# Shaping a Minibinder to a Helical Face of YciE

A protein surface that mixes hydrocarbon with polar groups poses a chemical problem. Covering its nonpolar side chains releases ordered water, but covering their polar neighbors costs hydrogen bonds that a binder may have to replace. The site on the ferritin-like metal-binding protein YciE from Cellulophaga was such a surface, with leucines and isoleucines set among glutamines, histidines and lysines on helices and an adjoining loop.

Target sequence: MKHLTHLLEYQVKDLLDIELQLLQILPKIIFCAKDKYLLKLLHLHLQETTIQSIKIGQVGQVLEILHTTKTSEVMTSLIKQITLFLNKDIKSELKDAGIIAELQKIEYYKIACYDTALSYAKELKLTSITSLLNDTLNQVYEINESLTDLAENHMNKKAANKY

Starting 88-residue minibinder: MRLRERFRELLEEYRERMREADDADELFDLVEEILQGAYREFDEAFDEASDDDDDDRKEIAEYFRELIEEMFEYMDDILEELRRRRRR

This is the structural model for those sequences.
Amino acid sequence: MKHLTHLLEYQVKDLLDIELQLLQILPKIIFCAKDKYLLKLLHLHLQETTIQSIKIGQVGQVLEILHTTKTSEVMTSLIKQITLFLNKDIKSELKDAGIIAELQKIEYYKIACYDTALSYAKELKLTSITSLLNDTLNQVYEINESLTDLAENHMNKKAANKY
Amino acid sequence: MRLRERFRELLEEYRERMREADDADELFDLVEEILQGAYREFDEAFDEASDDDDDDRKEIAEYFRELIEEMFEYMDDILEELRRRRRR
């Protein structure tokens, strides 16, 4: 029993709720998006978030914690922020660009939490947890790279050139 | 079939499948299949509604959100039950 184990449990409790809240908001984000390349990426993101929810759930099972144990206050604030943005009456090109920006805030927060949890699990020599966290972190990096690419090579230009 | 009734039927079907798990590993395998199926149901319903009514798409998104919430709550109930069985 180590104090580091409690920090790992804290991060995993946070991540369980983060993934659940993300999974719940993505359908509304898909409803609001218009660009066909963004929609394709969002549908992929929903599929990947499903997998991430299962993998972090498996980590939670090893630690005997549940999805409903904790609410992530940071994630709740990020969800509130994107929800308010989605409700704005603005041109679809601007809305699409802003969706990417808001999602990237979420994905960078996930990277910070997963990377921290992975660091703790490695020090604790928890091999099954380390494997699950590493696989999940790699998926989060891939989605974030795709969001950056879509923003920089397509969406921001589309939004800037409409009048 | 009404959209709300469809998602209610899906939820009951998913709950029944989760109840049949003998251990946590089997439960997580079933939940993965269930979530993939739920996503396909969302995608089909969303596409069917796409041409005529933003209100229908909004409802589809809300029902999916509710379905996911209830499913994970029930999954936690099953996990607690499976843990109790092992302790006996």

All structures and binding effects described here were computed, and none has been tested by experiment.

The binder's helix 2 lay along the target from Q61 to I30, while its helix 3 ran from the target's F31 to the loop around H67. Each mutant was made from the best design so far, the incumbent, and compared with it. Substitutions always refer to the binder.

## 1. D43E and R65I

The prediction for D43E with R65I placed the mutant about level with the incumbent. On helix 3, R65 had touched the target's Q24 and formed a backbone hydrogen bond with it. Isoleucine gave up that bond but spread across Q24, P27 and K28. On helix 2, either acid at position 43 only grazed the target's H43. Elsewhere the binder's E69 gained a hydrogen bond to the target's Q24, while its V31 left the target's I54. Gains and losses may have canceled, and the starting design stayed.

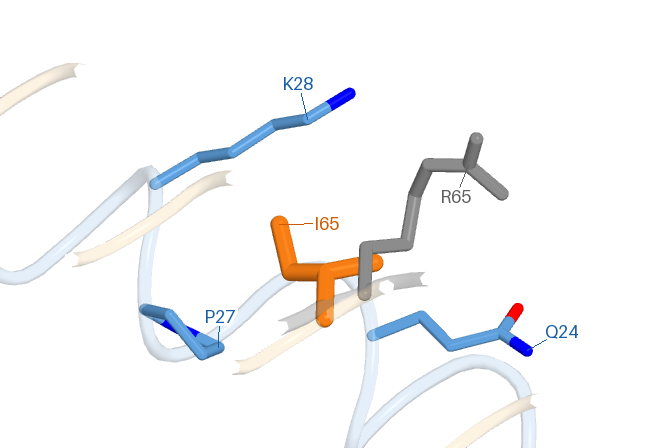
R65I beside the target's Q24, P27 and K28, with the old side chain gray, the new one orange and target residues blue. Only one of the repeated predictions is pictured each time, with dashes for its possible hydrogen bonds; the text counts only contacts that most of the models share.

## 2. F64E and M75S

Following F64E and M75S, the target was predicted to be bound worse than by the incumbent. The binder's F64, on helix 3, had rested on the target's P27 and L46. Glutamate kept L46 but lost P27, hydrogen-bonding to H43 and Q47 in a shifted pose. Serine at 75 lost methionine's contact with the target's H67. The new polar bonds apparently did not repay the loss of two large nonpolar side chains, and neither substitution was kept.

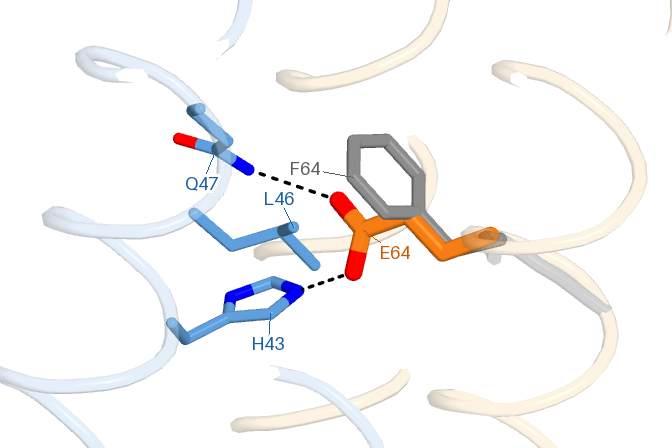
F64E with the target's H43, L46 and Q47, the old binder laid onto the new pose.

## 3. A61L and F64N

For binding to the target, A61L with F64N was predicted to be very harmful. The binder's A61 and F64 had both met the target's P27, and F64 had also covered L46. The mutant could not be placed reliably, so its contacts were unknown. Leucine may have crowded the proline, or asparagine may have been too small and polar to replace the ring. The incumbent stood.

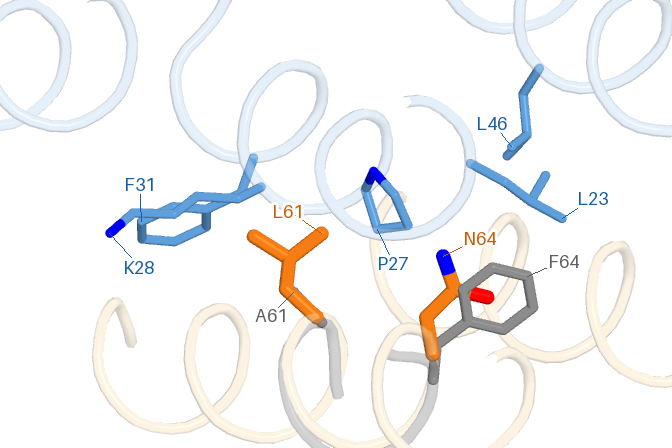
A61L and F64N laid onto the earlier design's pose, near the target's P27, F31 and L46.

## 4. D54L, A61V, E69Q and D76G

D54L, A61V, E69Q and D76G together were a probable impairment in the model. All lay on helix 3. Leucine at 54 touched the target's F31 as aspartate had, valine at 61 added F31 to its P27 contact, and position 69 still only brushed Q24. The conspicuous change was at 76, where aspartate had leaned on the target's L66 and H67 and hydrogen-bonded to H67 and T68. Glycine held none of these contacts and also tends to destabilize helices, making it a plausible but unproven culprit. All were discarded.

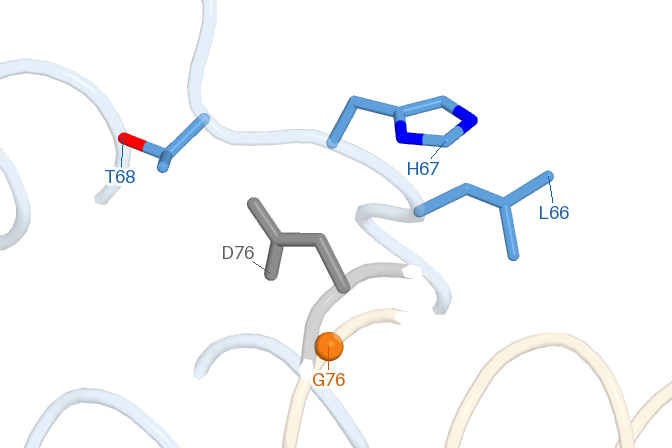
D76G opposite the target's L66, H67 and T68.

## 5. Y39V and I68L

In the presence of Y39V and I68L, modeled binding appeared enhanced. On helix 2, Y39 had spanned the target's H43, L46 and Q47, with a hydrogen bond to H43. Valine kept only L46 and Q47, and the binder's D43 now settled against that histidine. On helix 3, leucine at 68 retained the target's L23 but released Q24, while the nearby F72 gained the target's S53.

Both substituted positions touched less than before, so the benefit may have come from letting their neighbors fit better. This mutant became the incumbent.

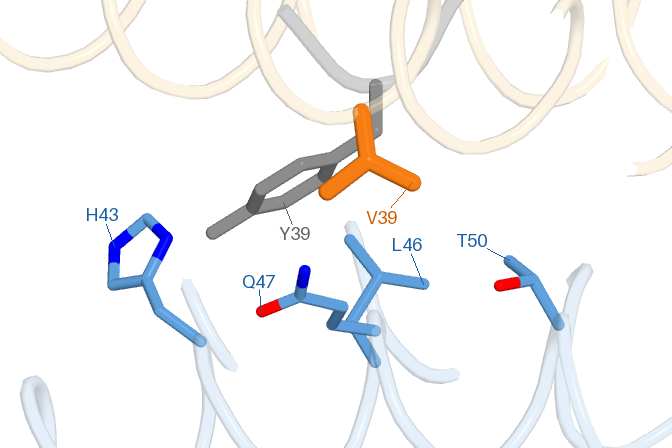
Y39V among the target's H43, L46, Q47 and T50.

## 6. D22E and D43E

With D22E and D43E, the complex was expected to form about as readily as the incumbent's. Position 22 lay in a binder loop and had no lasting target contact in either form. At 43, the longer glutamate preserved aspartate's hydrogen bond to the target's H43 and added one to Q47. Exposed hydrogen bonds compete with water, which could explain why the extra one brought no evident gain. The incumbent was retained.

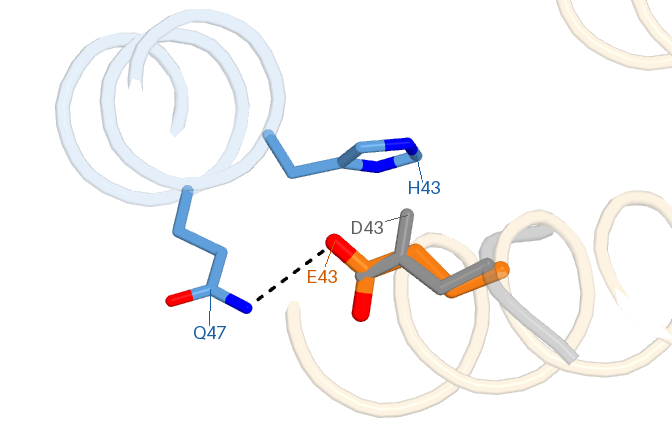
D43E beside the target's H43 and Q47.

## 7. E32A and E69L

The prediction for E32A with E69L placed the mutant far below the incumbent. Alanine at 32, on helix 2, still touched the target's I54, as glutamate had. Leucine at 69, on helix 3, made firmer contact with the target's Q24 than glutamate had. These contacts did not explain so large a drop. Removing two surface charges may have affected the binder itself, and both glutamates stayed.

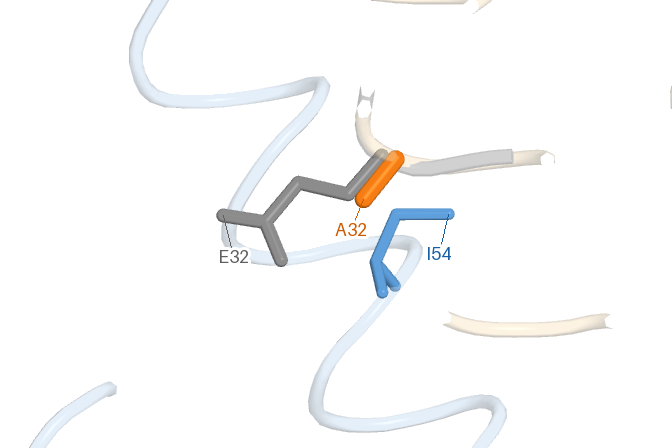
E32A next to the target's I54.

## 8. L35M, F42Y, F64Y and R65Q

Following L35M, F42Y, F64Y and R65Q, the target was predicted to be bound much worse than by the incumbent. Methionine at 35 preserved leucine's contacts with the target's T50 and I54, and glutamine at 65 gained P27 and a hydrogen bond to the backbone of Q24.

Both tyrosines, however, lost the target's P27 while keeping L46, and the one at 42, on helix 2, also traded I30 for H43. The binder's F46 slipped off the target's F31 as well. A hydroxyl is costly to bury without a partner, which may have displaced the rings from this nonpolar patch. Nothing was carried forward.

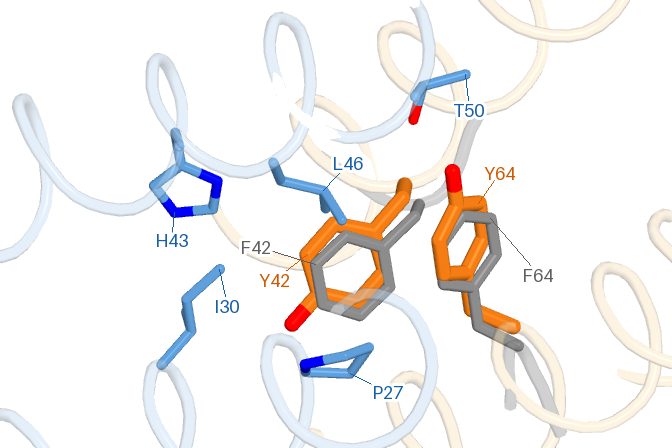
F42Y and F64Y with the target's P27, I30, H43, L46 and T50.

## 9. A24R, F28Y, F72Y and E80D

For binding to the target, the combination of A24R, F28Y, F72Y and E80D was computed to be strongly harmful. Arginine at 24 touched the target's Q61, as alanine had. Tyrosine at 28 hydrogen-bonded to the backbone of the target's G57 but lost Q58. Tyrosine at 72 kept the target's L20 and L23 and hydrogen-bonded to S53, but lost H67. Aspartate at 80 gave up a faint contact with the target's L66, and the binder's R83 lost its hydrogen bond to Q61.

Here the new hydroxyls found partners, yet apparently could not offset the disruption around them. The mutant was dropped.

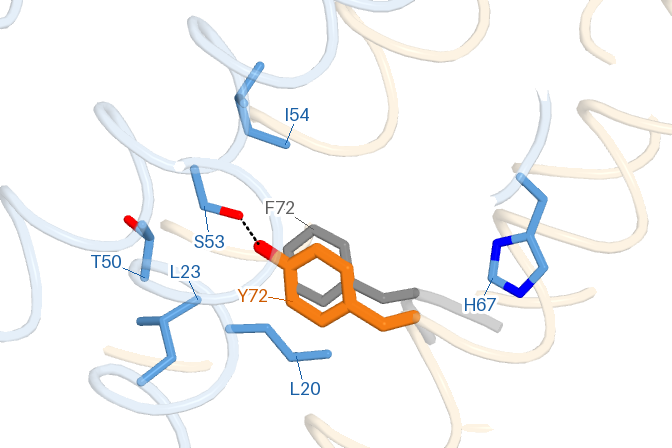
F72Y among the target's L20, L23, S53 and H67.

## 10. F42N and R65E

F42N with R65E was a probable and severe impairment in the model. The binder's F42 had covered the target's P27, I30 and L46, whereas asparagine only skimmed P27 and L46. The binder's F46, K58 and A61 also lost their holds on the target's I30, F31 and P27, respectively. Glutamate at 65 formed a salt bridge with the target's K28, but a surface ion pair was probably poor compensation for a loosened hydrophobic patch. The incumbent remained.

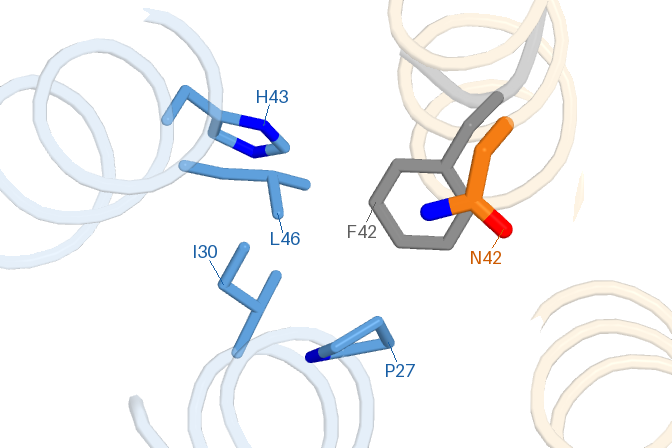
F42N facing the target's P27, I30, H43 and L46.

## 11. A61V and R65I

In the presence of A61V and R65I, predicted binding appeared enhanced. Alanine at 61 had touched only the target's P27, and arginine at 65 only Q24. Valine now reached P27 and K28, while isoleucine covered Q24, P27 and K28. One helical turn apart, these branched side chains plausibly suited the proline ring and the hydrocarbon stem of the lysine. Farther along, the binder's R86 gained a salt bridge to the target's E64.

Each substitution had appeared before in a mutant with no predicted gain, so their value may have depended on context. Both entered the new incumbent.

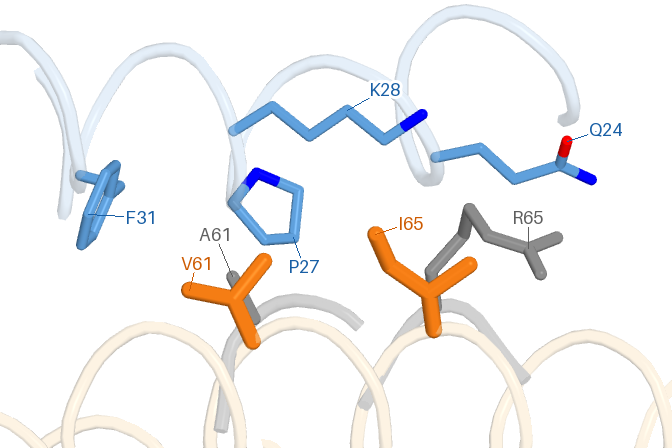
A61V and R65I with the target's Q24, P27, K28 and F31.

## 12. A24G, K58R, I65N and L79I

With A24G, K58R, I65N and L79I, the complex was expected to form less readily. Asparagine at 65 hydrogen-bonded to the backbone of the target's Q24 but abandoned P27 and K28, undoing the coverage just acquired. Glycine at 24 weakened the contact with the target's Q61, arginine at 58 kept lysine's contact with F31, and isoleucine at 79 picked up L66. The binder's D76 also lost a hydrogen bond to the target's H67. Reduced packing was a likely contributor, and the set was rejected.

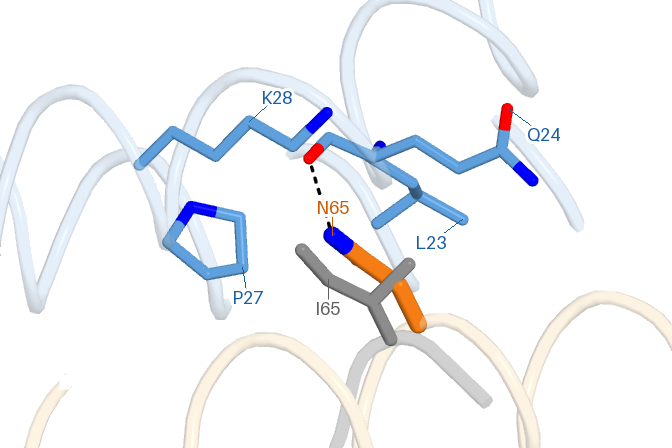
I65N near the target's L23, Q24, P27 and K28.

## 13. D43E and F64D

The prediction for D43E with F64D placed the mutant far below the incumbent. The binder's D43 had hydrogen-bonded to the target's H43, and its F64 had covered P27 and L46. No dependable arrangement emerged for the mutant. Since earlier mutants had tolerated D43E, suspicion fell on F64D, which put a short, charged side chain where a ring had met hydrocarbon. The incumbent was unchanged.

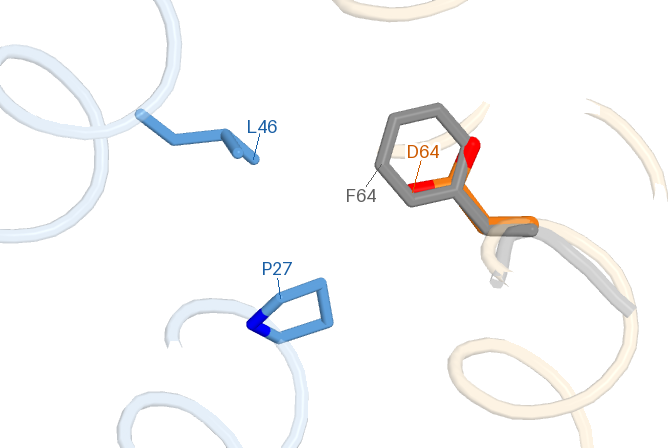
F64D laid onto the earlier design's pose, beside the target's P27 and L46.

## 14. Q36R, V39N, D43E and D47F

Following Q36R, V39N, D43E and D47F, the target was predicted to be bound better than by the incumbent. These positions ran along one face of helix 2. Arginine at 36 lay against the target's I51, which glutamine had hardly reached. Asparagine at 39 kept Q47 and exchanged valine's L46 contact for a hydrogen bond to the target's T50. Glutamate at 43 traded the hydrogen bond to the target's H43 for a salt bridge with K40. Phenylalanine at 47 covered the target's L39 and H43, where aspartate had only brushed the histidine.

The binder's F46 also gained the target's L39, although its E32 and L35 left I54 and its F42 left P27. The helix seemed to have found a better match of polar and nonpolar partners, though no single substitution could be credited. All were carried forward.

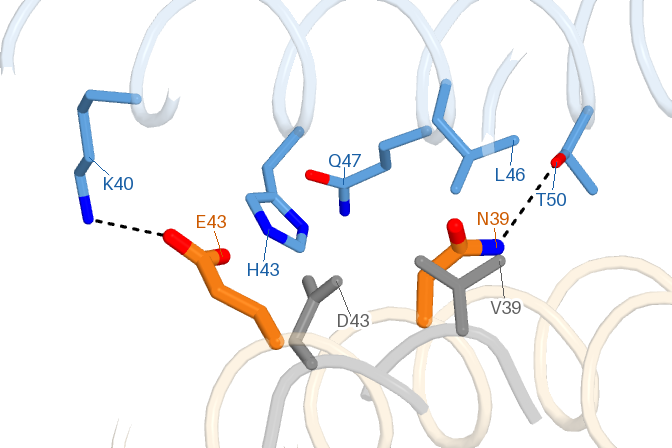
V39N and D43E with the target's K40, H43, L46, Q47 and T50.

## 15. R36E, N39S, E43V and F64L

For binding to the target, R36E, N39S, E43V and F64L together were predicted to be very harmful. The replaced residues had supplied, in order, packing on the target's I51, the hydrogen bond to T50, the salt bridge to K40 and packing on L46. The mutant had no trustworthy modeled complex, so the damage could not be apportioned, and it was set aside.

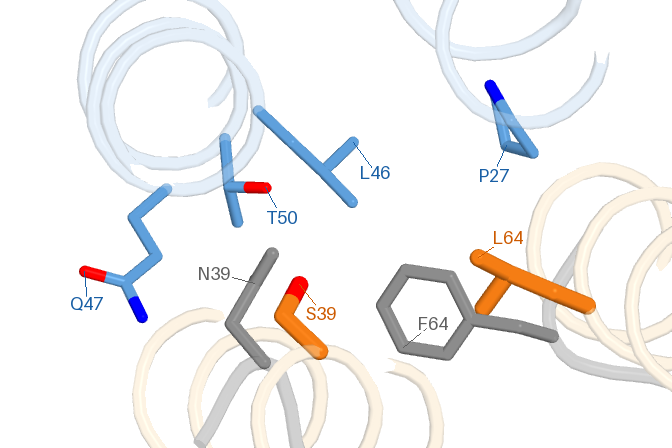
N39S and F64L laid onto the earlier design's pose, near the target's P27, L46, Q47 and T50.

## What the target wanted

The best design was mutant 14, which had a confidently modeled interface and far better predicted binding than the start. It carried Q36R, Y39N, D43E, D47F, A61V, R65I and I68L.

Final sequence: MRLRERFRELLEEYRERMREADDADELFDLVEEILRGANREFEEAFFEASDDDDDDRKEIVEYFIELLEEMFEYMDDILEELRRRRRR

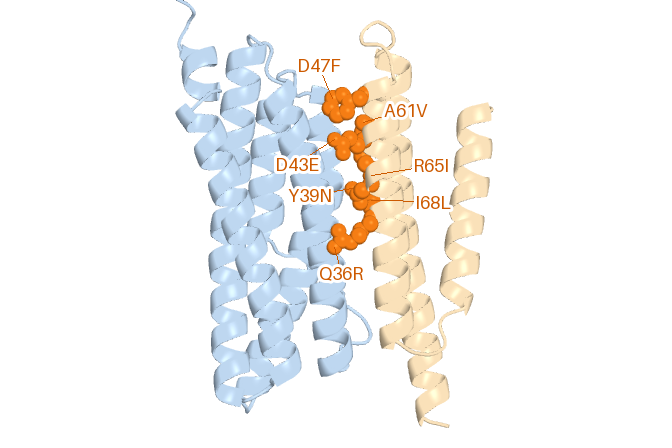
The whole final complex, with the target pale blue, the binder pale orange and side chains that differ from the start as orange spheres.

The predictions favored a framework of binder phenylalanines: F42 and F64 on the target's L46, F46 on I30, F31 and L39, F28 along I54 to Q61, and F72 on L20 and L23. Around these they favored aliphatic side chains, with valine at 61 and isoleucine at 65 over the target's P27 and leucine at 68 on L23. On helix 2, the preferred combination offered a long side chain at 36 for the target's I51, a small amide at 39 for T50, an acid at 43 for K40 and another ring at 47 for L39 and H43.

The predictions disfavored every mutant that replaced the binder's F28, F42, F64 or F72, even with tyrosine, as well as those that put glycine at a contact position or removed both E32 and E69. Because substitutions always came in groups, these warnings remained inferences, with the most consistent evidence at position 64. Across the series, new hydrogen bonds and salt bridges seemed a poor trade for nonpolar coverage of the patch around the target's P27 and L46.